Researcher: The target is a bacterial DUF1428 domain-containing protein: MAKYVDGFVLVVPNDKTEEYKKMAELGRDTWMKHGALEYYETRGDDLVPQDMGGVSARSFTEMAGATAEDNVWFSFIFFQSKEHRDAVNAKVMEEMNQQMAEQEGMPMPFDMKKMAYGGFQVEVDG

The starting binder is a nanobody: DVQLVESGGGLVQAGGSLRLSCAASGFTDIAIMIYWGRQAPGKGREWVSGIFIFNGIKAYASSVKGRFTISRDNAKNTLYLQMNNLKPEDTALYYCARQAVDEDNRLPTYWGQGTQVTVSS

The predicted pose of the binder on its target:
Amino acid sequence: MAKYVDGFVLVVPNDKTEEYKKMAELGRDTWMKHGALEYYETRGDDLVPQDMGGVSARSFTEMAGATAEDNVWFSFIFFQSKEHRDAVNAKVMEEMNQQMAEQEGMPMPFDMKKMAYGGFQVEVDG
Amino acid sequence: DVQLVESGGGLVQAGGSLRLSCAASGFTDIAIMIYWGRQAPGKGREWVSGIFIFNGIKAYASSVKGRFTISRDNAKNTLYLQMNNLKPEDTALYYCARQAVDEDNRLPTYWGQGTQVTVSS
């Protein structure tokens, strides 16, 4: 049962969607190999907030700084606990850095400067 | 000009301790990871320990886990490696590295020149 979630908000140019998906599949394989419980990469679809009596919620598009030429991805990884998450992430970091020579020179398929990332404690599940 | 300058290396007997420092200057980019690597004579580079900047997660190679501690002083823009219970196998040139996002959205790595650690038996 998952008690901890890492969440990501990413801005992916529309013309980089397939490139990002390939990168995300490699990320999925690496995290799942080291013990993550579930891994999701989700692409924004319905991001215009509904009007709630003259008050609108902030949109993910606004929060992420996305434009008409890109989209927002809301991605998350499930773990048993914060301790489990820290251990898995350390192993992922170690594996990726043991392969240093192969990472050079490629632009990322998402805007690294607009990425948000954090850990969330599960307080209510179903 | 960007610069990573390592210090604190030297000659130490097995079982001893050293603390390495890496001072960063001139960087205006966004760091993703800052880490220590080492290279023993006649061997390839080995990743030793790193800090992922966004969440502060620290990771260690299995060969040093429990003996080395990585830390960072943001006010001094300095990365540290506390090395305890040193072994002759730890003899190497130790260098720091900074992986950061550049203006073309790439993840180049910047390297220091290194500081020599020699552990005698």

Where do they meet?

Modeller: The structures and binding changes here are a computational model's assessment of predicted interfaces, and none is measured. Numbering runs sequentially along each chain, with no antibody scheme.

The site is rich in methionine. Binder M33, W47, F52, I57 and A59 cover a target helix bearing N89, A90, M93, E94 and N97. The binder's CDR3 follows a target loop from G105 toward M112, while binder N55 hydrogen-bonds to Y117 on a target strand.

Researcher: What does F52M, in CDR2, do in the first round?

Modeller: Predicted affinity increases, and this variant becomes the current lead. Methionine keeps the phenylalanine's contact with target M93, and binder I57 gains one with target D86. A flexible hydrophobic chain may settle against the helix more easily than a rigid ring.

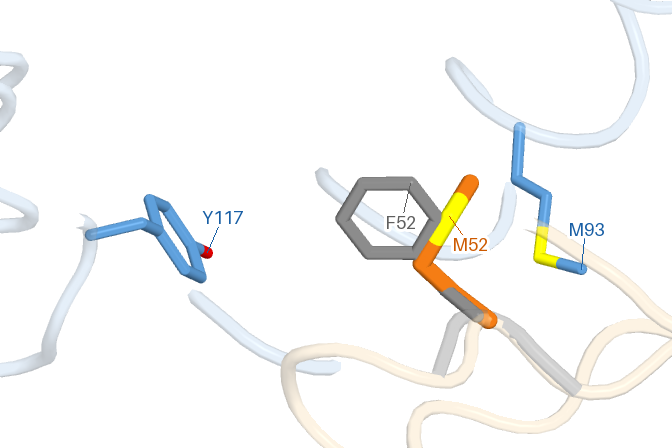
F52M beside target M93 and Y117, with the old side chain gray, the new one orange and target residues blue. Only one of the repeated predictions is pictured each time, with dashes for its possible hydrogen bonds; the discussion ignores those that don't recur across predictions.

Researcher: And N105M, in CDR3?

Modeller: The modelled interface deteriorates sharply. Asparagine's side chain hydrogen-bonds to the backbone of target M108, F110 and M112. Methionine keeps only the main-chain bond to target M108. It touches target D111, and binder I30 reaches target K113, but these contacts apparently cannot replace the amide's bonds.

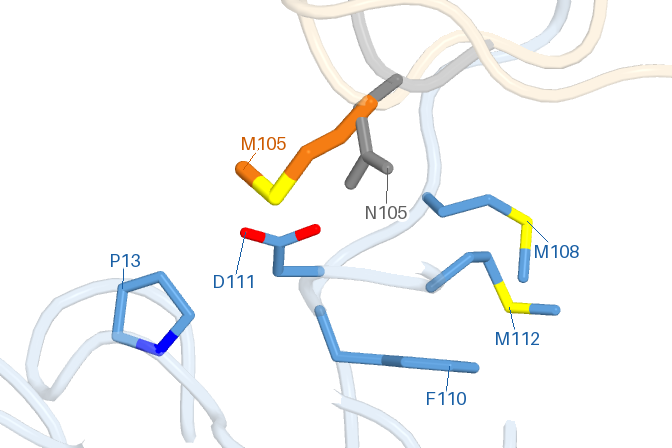
N105M with target M108, F110, D111 and M112.

Researcher: What about Q99F, also in CDR3?

Modeller: Predicted affinity decreases. Glutamine only grazes target M100, whereas phenylalanine rests against it. Binder F54 and I57 also gain contacts with target M112 and R85, respectively. The added contacts do not explain the loss, though the position may prefer a polar side chain.

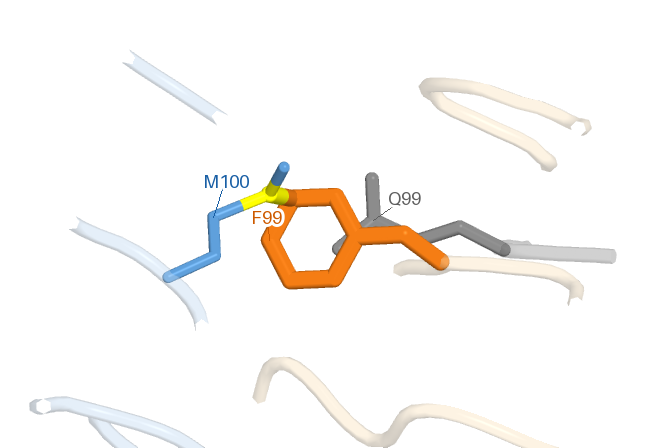
Q99F next to target M100.

Researcher: How does the CDR2 pair M52I and A59I fare?

Modeller: There is a large decrease in predicted affinity. Binder residue 52 moves from target M93 to Y117, while I59 meets target A90 and M93 as alanine does. Binder N55 loses its hydrogen bond and packing with target Y117, and binder I57 leaves target N89. The branched side chains may shift CDR2 on the helix, but this round cannot separate their effects.

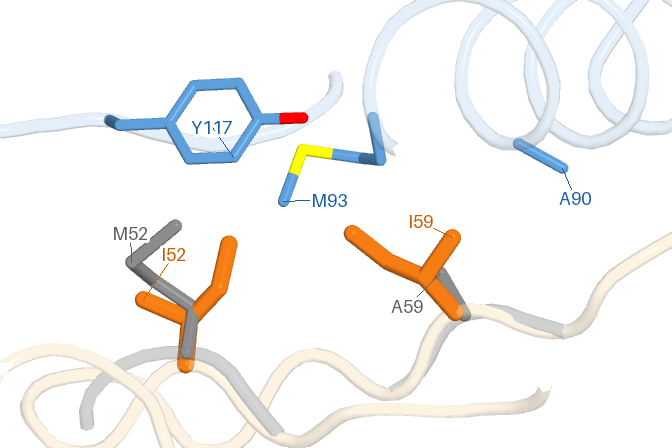
M52I and A59I with target A90, M93 and Y117, the old binder overlaid on the new pose.

Researcher: What happens with I30T in CDR1 plus R106V in CDR3?

Modeller: Together they make the modelled interface deteriorate greatly. Binder residue 30 has no steady contact in either form. Valine lies along target G105, M106 and P107 but lacks arginine's hydrogen bond to the G105 backbone. Binder F54 also loses target M115, and binder I57 loses target D86. The missing bond is a plausible cause, although neither mutation is isolated.

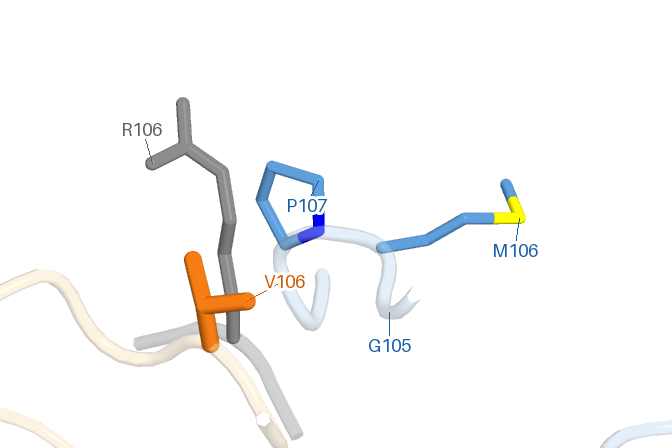
R106V alongside target G105, M106 and P107.

Researcher: How about V101M, in CDR3?

Modeller: Predicted affinity decreases relative to the current lead. Valine sits against target M112, and methionine extends that contact to target K113, while binder T109 gains a hydrogen bond to target E104. These gains leave the result unexplained. Perhaps the longer chain costs more to hold in place than compact valine.

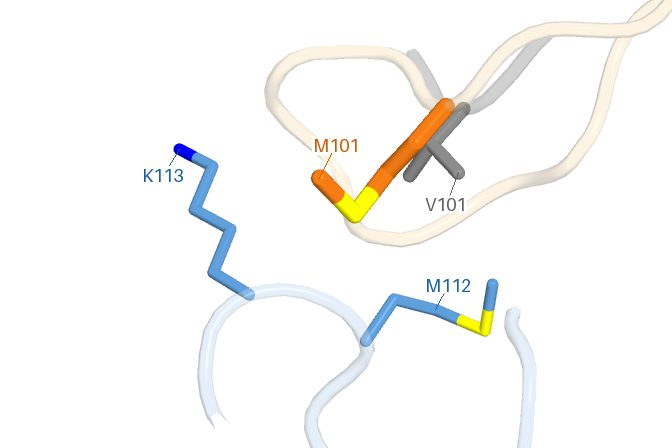
V101M near target M112 and K113.

Researcher: What does A59T do by itself?

Modeller: The modelled interface deteriorates severely. Alanine's methyl group fits against target A90 and M93, but the threonine variant cannot be placed reliably, so its contacts are unknown. Taken with the pair containing A59I, this suggests little room for a branched side chain against the helix.

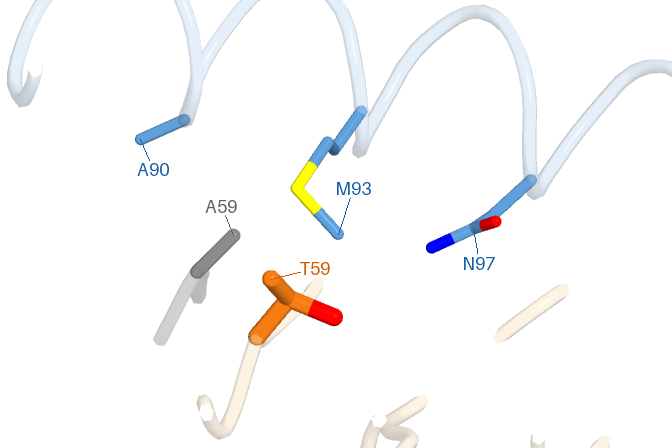
A59T with target A90, M93 and N97.

Researcher: Back in CDR3, what comes of N105Y?

Modeller: Predicted affinity decreases steeply, and no dependable bound arrangement emerges. Tyrosine can form hydrogen bonds, but its hydroxyl sits at the end of a bulky ring. It probably cannot meet the backbone of target M108, F110 and M112 as the short amide does.

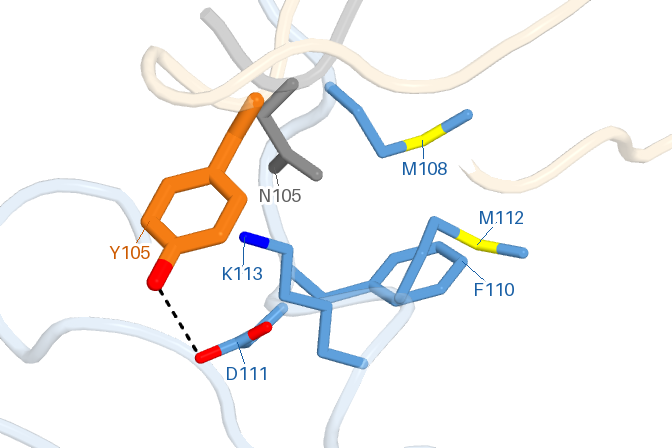
N105Y among target M108, F110, D111, M112 and K113.

Researcher: And I32V in CDR1 combined with N55Q in CDR2?

Modeller: The modelled interface deteriorates. Shortening binder residue 32 removes its contact with target M112, while glutamine preserves asparagine's hydrogen bond and packing with target Y117. Binder F54 and L107 also lose target M115 and M108, respectively. Reduced hydrophobic contact may be responsible, but either mutation could contribute.

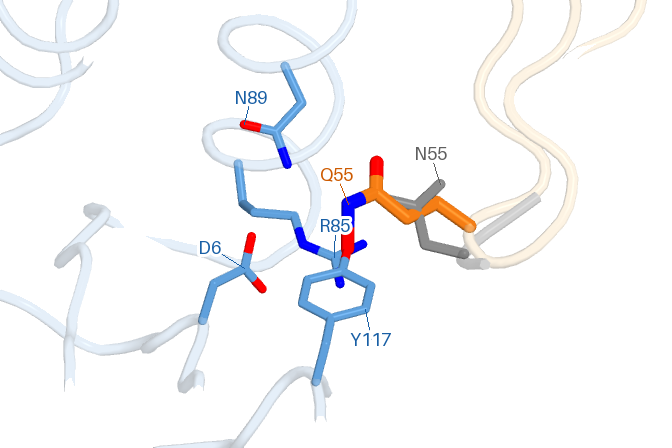
N55Q with target R85, N89 and Y117.

Researcher: What is the outcome for R106K?

Modeller: Predicted affinity is essentially unchanged, so the current lead keeps arginine. Lysine still lies against target G105 and P107, without the hydrogen bond to the G105 backbone. That bond therefore looks dispensable, which weakens it as an explanation for the I30T and R106V round. Length or positive charge may matter more here, or I30T may have contributed to that loss.

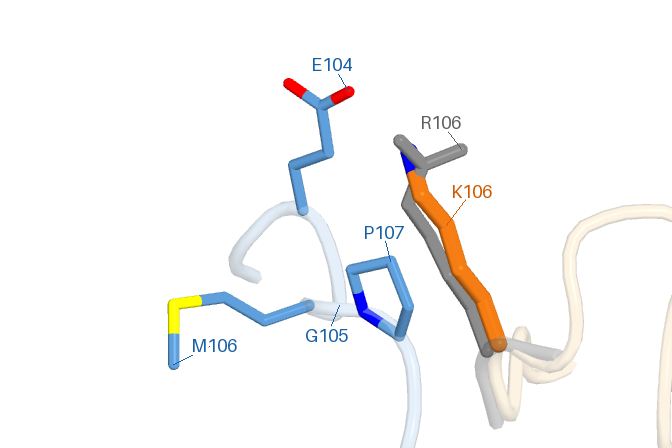
R106K beside target E104, G105, M106 and P107.

Researcher: One position along, what about L107Y?

Modeller: It brings a large deterioration in the modelled interface. In the current lead, leucine nestles against target M108 and M112. With tyrosine the binder's placement is too uncertain to assign contacts. A larger ring with a polar tip may fit poorly among those methionines.

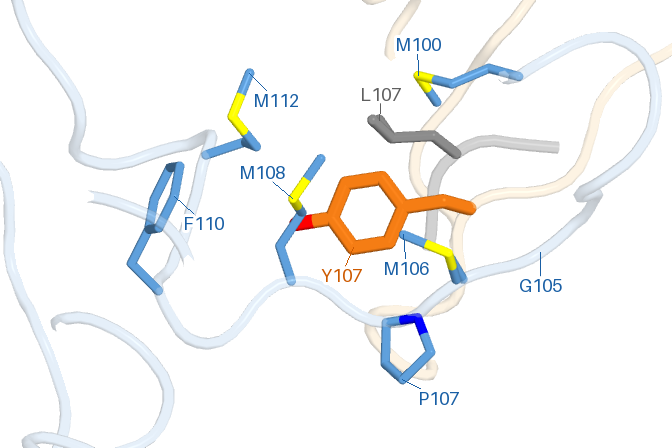
L107Y with target M100, M108, F110 and M112.

Researcher: How does P108I, also in CDR3, turn out?

Modeller: Predicted affinity increases greatly, and P108I joins F52M in the current lead. Both proline and isoleucine only brush target E104, so direct contact does not explain it. The gains appear in CDR1, where binder I30 meets target M112 and K113, and binder I32 meets target M100. Proline restricts the backbone, and replacing it may let CDR3 relax and the binder sit closer.

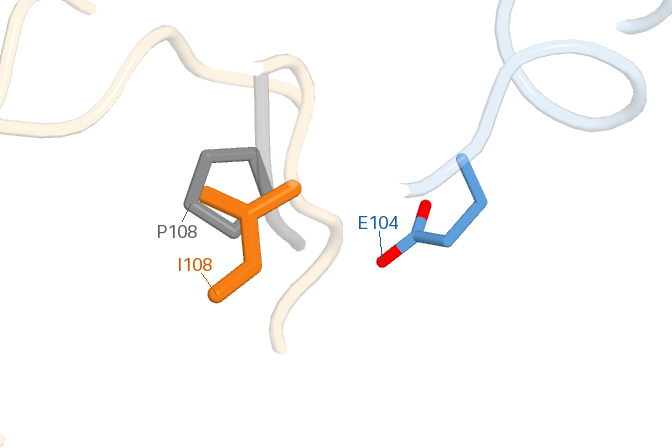
P108I near target E104.

Researcher: On that background, what does N105E do?

Modeller: The modelled interface deteriorates markedly. The main-chain bond to target M108 survives, but the side-chain bonds to the target backbone vanish, and binder L107 loses target M100. Glutamate lacks the amide's hydrogen-bond donor and puts a negative charge near target D111, which probably repels it. Methionine, tyrosine and glutamate all point to a need for asparagine's particular size and bonding.

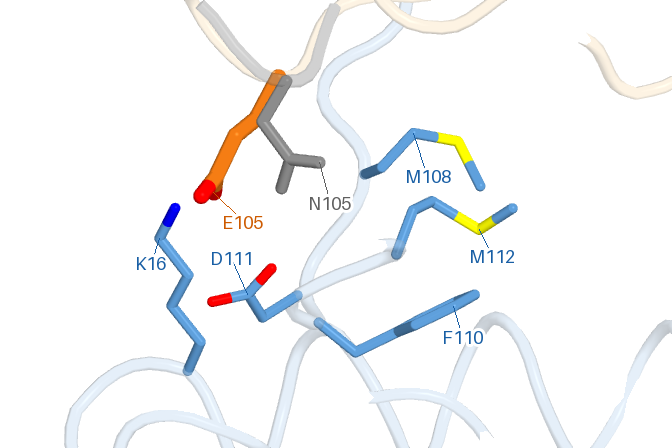
N105E with target M108, F110, D111 and M112.

Researcher: What follows from A31I in CDR1 with F54I in CDR2?

Modeller: The modelled interface improves, and both mutations enter the current lead. Binder residue 31 makes no lasting target contact before or after. Binder F54 touches target M112, M115 and Y117, whereas isoleucine keeps only Y117. Binder I57 also loses target M93, and binder N105 loses its bond to the target M112 backbone. The contacts do not account for the gain, and neither mutation can be credited alone.

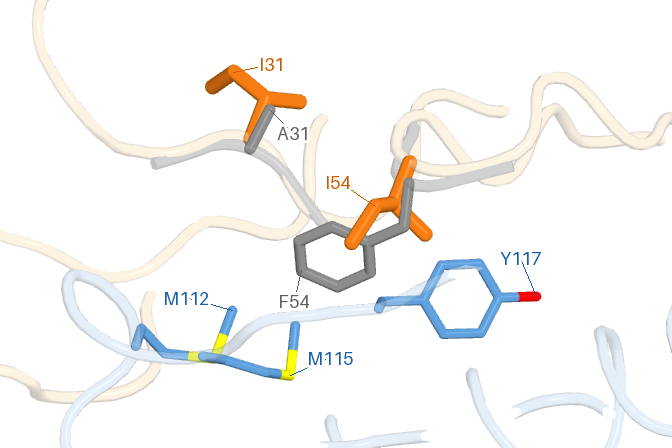
A31I and F54I with target M112, M115 and Y117.

Researcher: And I108E, in CDR3?

Modeller: Predicted affinity holds about steady, so isoleucine stays. Where isoleucine scarcely reaches target E104, glutamate brings a like charge close to it, with little apparent cost. That such different side chains fare alike suggests the earlier gain comes mainly from removing proline.

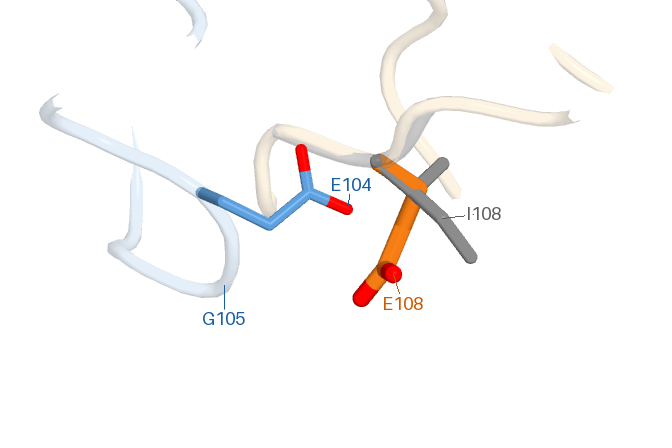
I108E beside target E104 and G105.

Researcher: Which variant ranks highest overall?

Modeller: The one carrying A31I, F52M, F54I and P108I. Its predicted affinity is far above the start's, and its interface is modelled with confidence. Its sequence is: DVQLVESGGGLVQAGGSLRLSCAASGFTDIIIMIYWGRQAPGKGREWVSGIMIINGIKAYASSVKGRFTISRDNAKNTLYLQMNNLKPEDTALYYCARQAVDEDNRLITYWGQGTQVTVSS

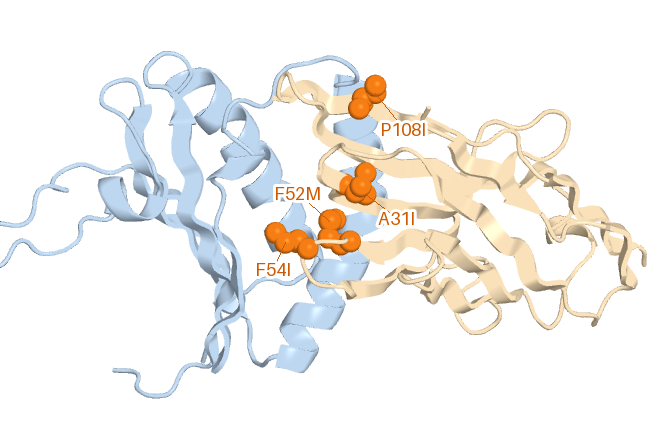
The whole final complex, with the target pale blue, the binder pale orange and the side chains that differ from the start as orange spheres.

Researcher: So what does this target want from a binder?

Modeller: The predictions favor closely fitted hydrophobic side chains over its methionines, together with hydrogen bonds to its loop backbone. Against the helix around target M93, that means flexible M52 and small A59 on the binder, supported by M33, W47 and I57. Binder I32, V101 and L107 provide aliphatic cover for target M100, M108 and M112.

Among the binder's polar residues, N105 is the clearest preference. In the best design, binder Q99 also hydrogen-bonds to target N97, and binder N55 to target Y117. Binder position 106 accepts arginine or lysine, position 108 appears better without proline, and isoleucines at 31 and 54 are favored as a pair.

On the binder, the predictions argue against replacing N105, branching at 59, lengthening V101, or putting aromatic rings at 99 or 107. Extra contacts alone are a poor guide to higher predicted affinity.